# Side-chain swaps in a minibinder against an alkene monooxygenase subunit

The target was the gamma subunit of the oxygenase component of a bacterial alkene monooxygenase system.

Target sequence: MSLFPIVGRFVGDFVPHLVAVDTSDTIDQIAEKVAVHTVGRRLPPDPTATGYEVLLDGETLDGGATLEAIMTKREMLPLQWFDVRFKK

Starting binder: SLKERIKFLDETLEKYKNDPKFRKYLKKQAKQAKKDEKEFLEYVKKNPEEYKNLPEAGGKMKNGKFPDASATIIPKIGGLDYPIAIFSPNQ

Modelled complex:
């Protein structure tokens, strides 16, 4: 379990958030750590959403995957940009 | 704590400050952040009913600071001016 700095931006927001996550976090857990800074602040909650989707370089990540599993498959620089959006 | 988050970021930035991949990546992020701010403000203007009860909607960065952030950091790597919001460590 190690801290890793990411930049999380919720789709529709303008604020890039520095989020320290654990490499053992699932993608779904990271999404919640990003969303708390936007939902109910600059964007309304979406009652029809079933959760969040996380995108890395435009591709949707598996919500059950851990960050460390993803890091074994691709190079990840600190301050990696994660886009988060409501899952419909 | 906020001090710990700033220290963590500073140590990370110092470690990567001369990495050309990292510098290029942050430059790309800075361009995206400017685009996001423009799109946000335009969308809020066109859709005011969706945002009427959101106190931070229609906001933008003021005096180099994001609304409601505990701190705003502007990395100074290769001339980058790309503000990053930092919120309290228990978020």
């Amino acid at each position: 379990m190690s801290l890793f700095p990411i930049v999380g931006r919720f789709v529709g927001d303008f604020v890039p958030h520095l989020v320290a996550v654990d490499t053992s976090d699932t993608i779904d857990q990271i999404a919640e750590k990003v969303a708390v800074h936007t939902v109910g602040r600059r964007l309304p909650p979406d009652p029809t959403a079933t959760g969040y989707e996380v995108l890395l370089d435009g591709e949707t990540l598996d919500g059950g995957a851990t960050l460390e599993a993803i890091m074994t498959k691709r190079e990840m620089l600190p301050l990696q940009w994660f886009d988060v959006r409501f899952k419909k | 704590s906020l001090k710990e988050r700033i220290k963590f970021l500073d140590e990370t930035l110092e470690k990567y400050k001369n990495d050309p991949k990292f510098r290029k990546y942050l430059k790309k992020q800075a361009k995206q952040a400017k685009k996001d701010e423009k799109e946000f403000l335009e969308y809020v203007k066109k859709n005011p009913e969706e945002y009427k009860n959101l106190p931070e909607a229609g906001g933008k960065m003021k005096n180099g600071k994001f609304p409601d952030a505990s701190a705003t950091i502007i990395p100074k790597i290769g001339g980058l001016d790309y503000p990053i919001a930092i919120f309290s460590p228990n978020q």

All structures were computer models, and every effect on binding was predicted from them rather than measured.

## 1. E56Y/F66Y

Where E56Y/F66Y was made, predicted affinity was preserved. Binder Y56 still lay against target R41 but could not keep glutamate's salt bridge to target R42, which paired with binder D68 instead, perhaps compensating. Binder Y66 covered target F14, V15 and P16 as phenylalanine had. The starting binder remained the parent sequence, the basis for further swaps.

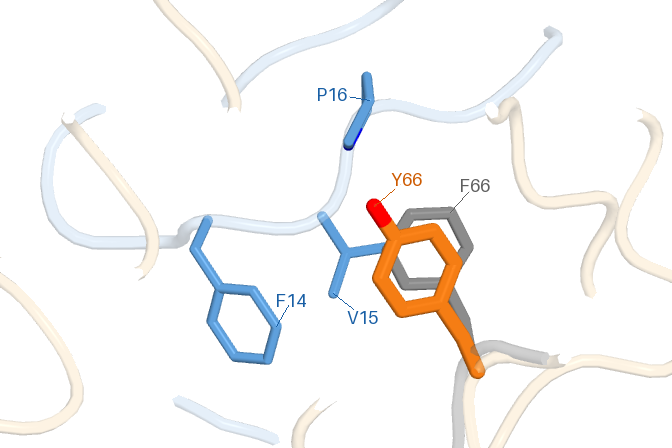
F66Y beside target F14, V15 and P16, with the old side chain gray, the new one orange and target residues blue. Here and below, any dashes link polar atoms that lie close in one sampled model; the description keeps to bonds found in a majority of the models.

## 2. Y25M/A33H

Following Y25M/A33H, the modelled complex showed improved binding. In the binder's second helix, M25 gave up tyrosine's hydrogen bonds to target Q80 and W81 but added contact with L79. Binder H33 reached target F14 and P16, where alanine had only grazed the surface. Better nonpolar coverage may explain the gain, though neither swap was tested alone. Both entered the parent sequence.

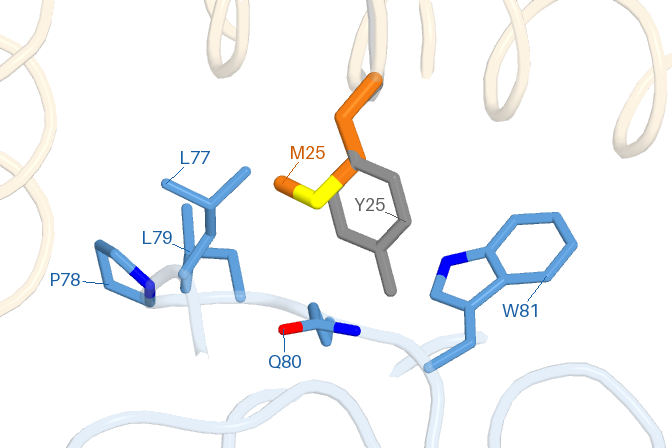
Y25M beside target L77, L79, Q80 and W81.

## 3. K21I/G58Q

The binder carrying K21I/G58Q matched the parent sequence in predicted binding. Binder position 21 lost its salt bridge to target E75, while loop position 58 made no lasting contact before or after. A new bridge from binder R5 to target D22 may have offset the loss, despite the like charge of target K33 nearby. Neither swap was kept.

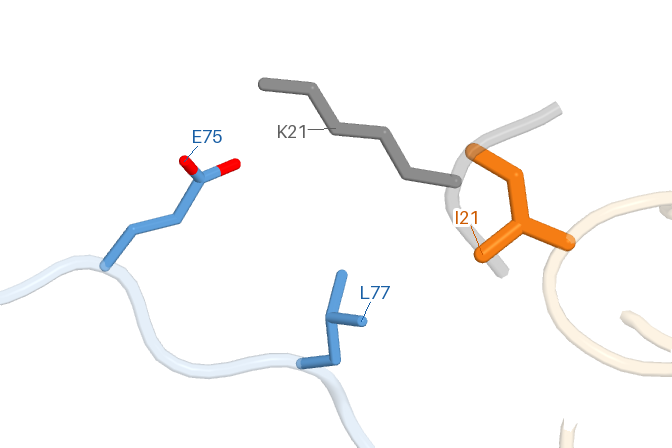
K21I beside target E75 and L77.

## 4. F22R/D36S

Predicted binding strength for F22R/D36S was far lower than for the parent sequence. Binder F22 had rested on target P78 and L79, and binder D36 had paired with target R9. The variant could not be placed reliably, so blaming the loss of either interaction is only an inference. The design was dropped.

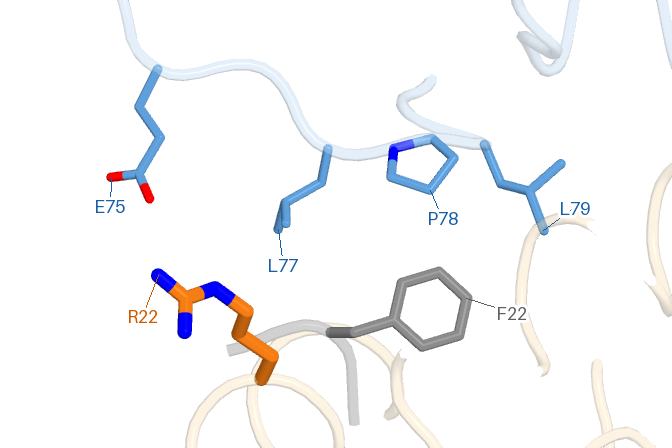
F22R laid onto the parent's pose, beside target E75, L77, P78 and L79.

## 5. A85Y/S88L

Under A85Y/S88L, computed binding was essentially unaffected. Binder strand position 85 kept its backbone hydrogen bonds to target P16 and L18, and the new ring added contact with V15. Binder L88, like serine, only brushed target H37. Backbone pairing may matter more at position 85 than side-chain size. The parent sequence stood.

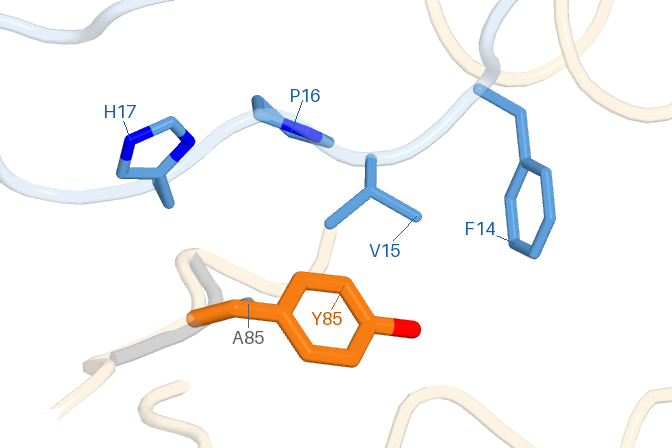
A85Y beside target F14, V15, P16 and H17.

## 6. F22G/P83D

With F22G/P83D, predicted affinity fell. Glycine removed the binder ring that had covered target P78 and L79, and binder D83 lost proline's faint contact with target P16. The binder also shifted on the target. Glycine can loosen a helix as well as leave a gap, so either effect might have contributed. Both swaps were discarded.

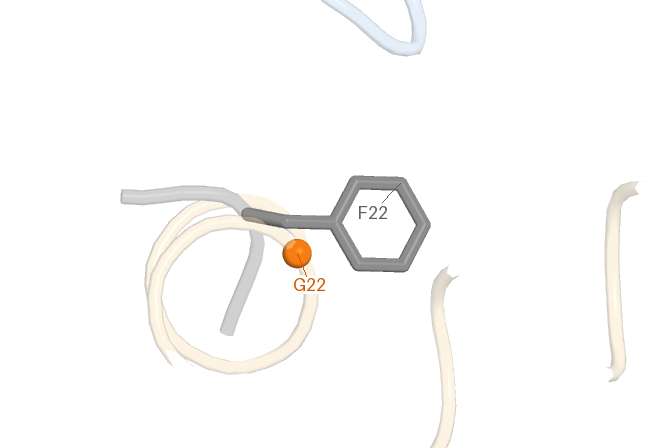
F22G with the old binder laid onto the new pose and no target residue near enough to draw.

## 7. G59K/F87Y

Following G59K/F87Y, the complex showed improved binding in the model. Binder Y87 stayed against target H17 and H37, left V15 and gained a hydrogen bond to R42. Binder K59, like glycine, scarcely met target F14. The added hydroxyl therefore seemed the likelier contributor, although the two loop swaps were not separated. Both were carried forward.

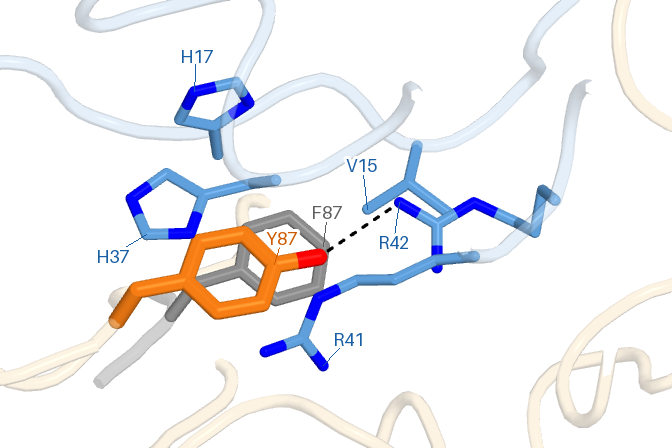
F87Y beside target V15, H17, H37 and R42.

## 8. R5W/F40D

The R5W/F40D design was predicted to bind about as well as the parent sequence. In the binder's first helix, W5 touched target L18 and A20 as arginine had. Binder D40 lost contact with target R42 but formed hydrogen bonds to the backbone of D13 and F14, apparently an even trade for aromatic packing. Neither swap was retained.

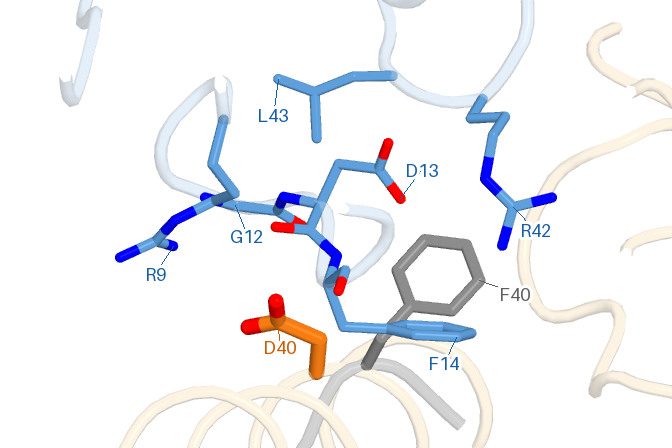
F40D beside target G12, D13, F14 and R42.

## 9. F40Y/E56Y

Computed binding strength for F40Y/E56Y was higher than for the parent sequence. Binder Y40 retained contact with target F14 and R42, reached L43 and hydrogen-bonded to the R42 backbone. Binder Y56 kept glutamate's backbone bond to target R41, and binder A57 added another. E56Y had appeared in a neutral pair in design 1, which suggests, without proving, that Y40 mattered more. Both joined the parent sequence.

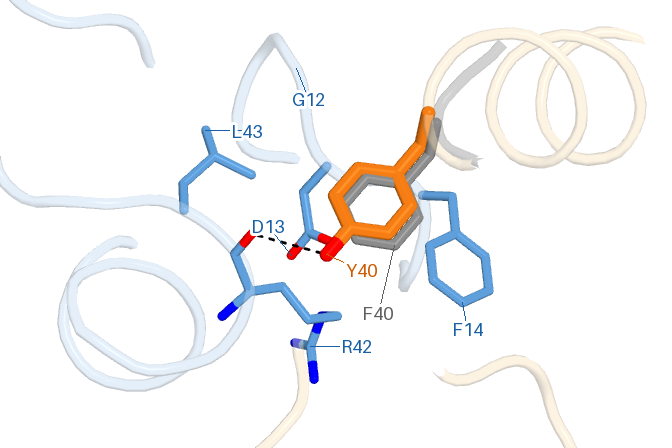
F40Y beside target F14, R42 and L43.

## 10. H33R/Y87F

Under H33R/Y87F, predicted binding was worse. Binder R33 leaned on target P16 and lacked histidine's hydrogen bond to the target F14 backbone. Binder F87 kept its ring against target H17 and H37 but could not bond to R42. Either missing bond could have weakened the interface, and the parent sequence was retained.

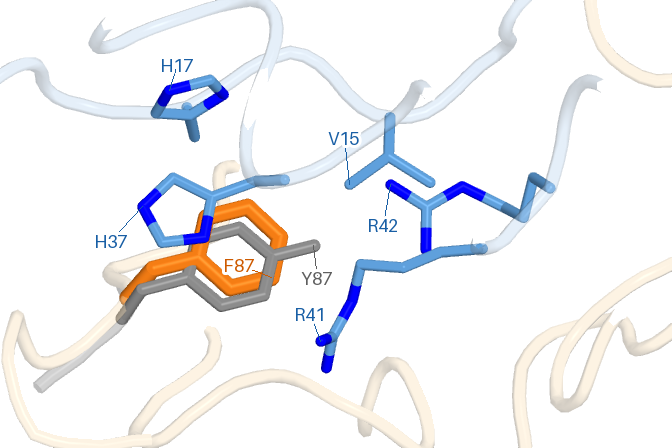
Y87F beside target V15, H17, H37 and R42.

## 11. L13S/K59L

Where L13S/K59L was made, modelled affinity dropped steeply. Binder L13 had touched target L79, which the small, polar serine no longer held. Binder position 59 remained marginal near target F14. Binder F8 also lost contact with target L3, F4 and A20, suggesting that L13 helped seat the first helix. The swaps were rejected.

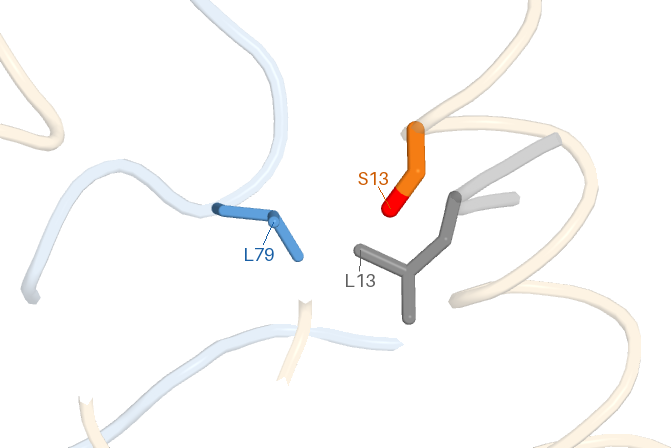
L13S beside target L79.

## 12. F8L/E50L

Following F8L/E50L, the complex showed impaired predicted binding. Binder F8 had spanned target L3, F4, P5 and A20, whereas leucine reached only P5. Binder position 50 merely skimmed target P44 in either form. This patch seemed to need a broad side chain as well as a hydrophobic one. Neither swap was adopted.

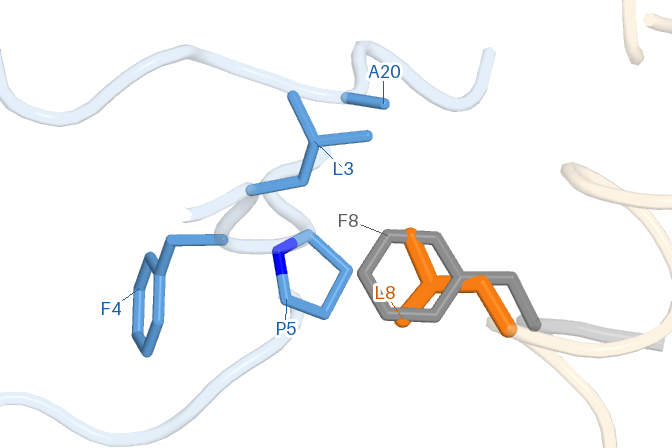
F8L beside target L3, F4, P5 and A20.

## 13. D19N/F66S

The binder carrying D19N/F66S greatly underperformed the parent sequence in computed binding. Binder N19 lost only a glancing contact with target L77, but binder S66 gave up the ring's packing against target F14 and V15. Since tyrosine had been tolerated there in design 1, this loop position probably needed a large ring. The design was set aside.

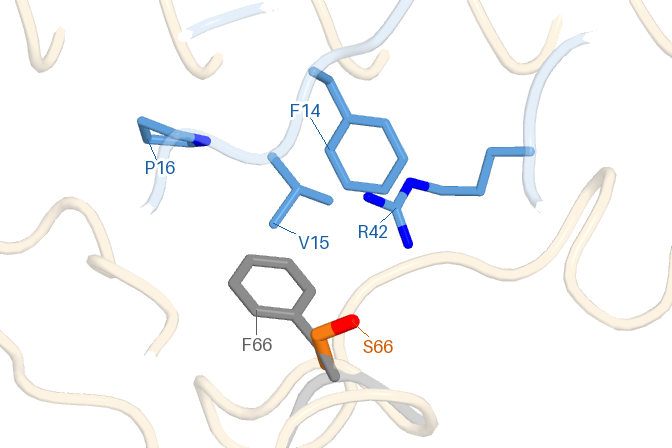
F66S beside target F14, V15, P16 and R42.

## 14. Q32H/H33M

Binding strength for Q32H/H33M was predicted to be lower than for the parent sequence. Binder H32 lay against target W81 as glutamine had. Binder M33 met target P16 and W81 but, like arginine earlier, lost the bond to the F14 backbone, again pointing toward histidine's value. The parent sequence stayed unchanged.

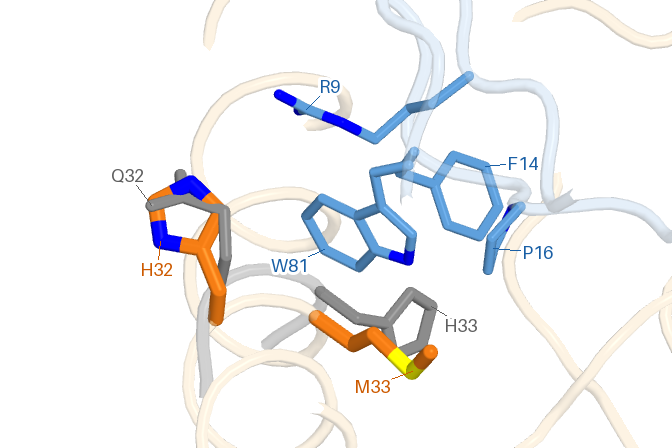
Q32H/H33M beside target R9, F14, P16 and W81.

## 15. Y51E/Y82W

Under Y51E/Y82W, modelled binding was far worse. Binder Y51 had lain across target R42, L43 and P44, while glutamate found no stable partner. Binder W82 added contact with target V7 but lost tyrosine's hydrogen bond to W81. Either loop swap could have been costly, and neither was kept.

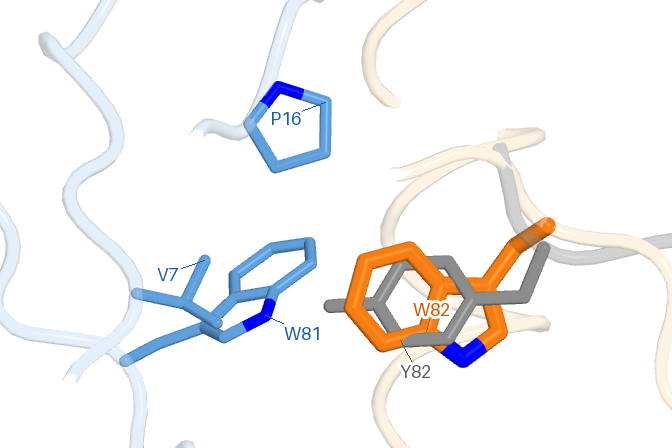
Y82W beside target V7, P16 and W81.

## 16. Y51I/A85I

With Y51I/A85I, predicted affinity fell sharply. Binder I51, although hydrophobic, also failed to engage target R42, L43 and P44. Binder I85 preserved the backbone bonds to target P16 and L18, while the binder's first helix lost some packing. Removal of Y51, shared with design 15, seemed the likelier cause. Both swaps were dropped.

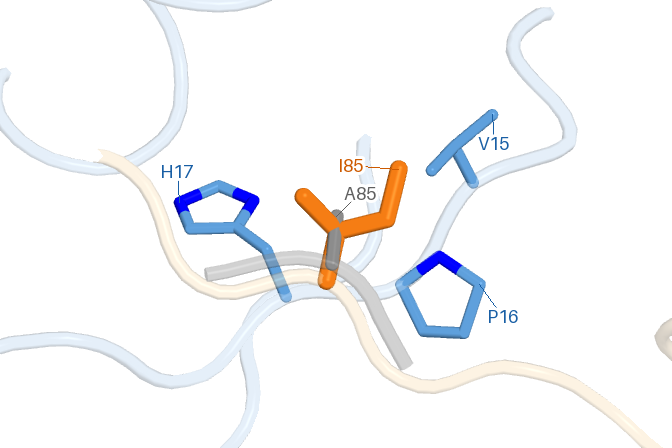
A85I beside target V15, P16 and H17.

## What this target wants from a binder

The best design was design 9, carrying Y25M/A33H/F40Y/E56Y/G59K/F87Y. It was predicted to bind far better than the starting binder, with a confidently modelled interface.

Final sequence: SLKERIKFLDETLEKYKNDPKFRKMLKKQAKQHKKDEKEYLEYVKKNPEEYKNLPYAGKKMKNGKFPDASATIIPKIGGLDYPIAIYSPNQ

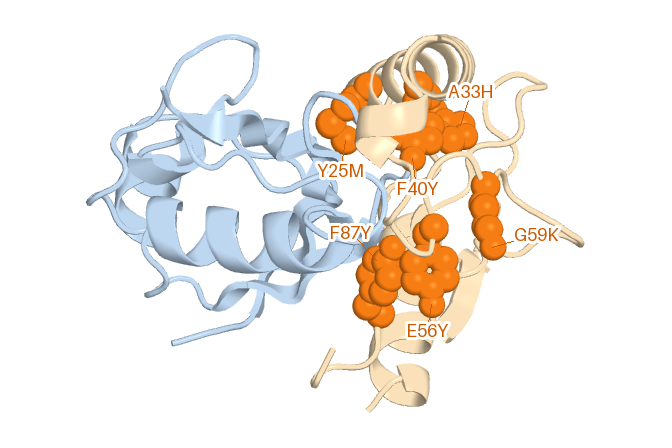
The whole final complex, with the target pale blue, the binder pale orange and side chains that differ from the start as orange spheres.

The predictions favored broad aromatic coverage: binder F8 on target L3, F4 and P5, binder Y51 on target R42 through P44, and phenylalanine or tyrosine at binder position 66 on target F14 and V15. Around target L79, they favored the nonpolar binder residues L13, F22 and M25.

They also favored rings that both packed and hydrogen-bonded, with binder H33 engaging target F14, binder Y40 and Y87 engaging target R42, and possibly binder Y82 engaging target W81. Binder position 85 supplied backbone pairing with either alanine or tyrosine, and the best design retained the salt bridge from binder D36 to target R9.

Because swaps came in pairs, these individual preferences remain inferences. The predictions argued against shrinking binder positions 8, 13 or 66, removing the ring at 22 or 51, and replacing H33 with a side chain that misses the target backbone.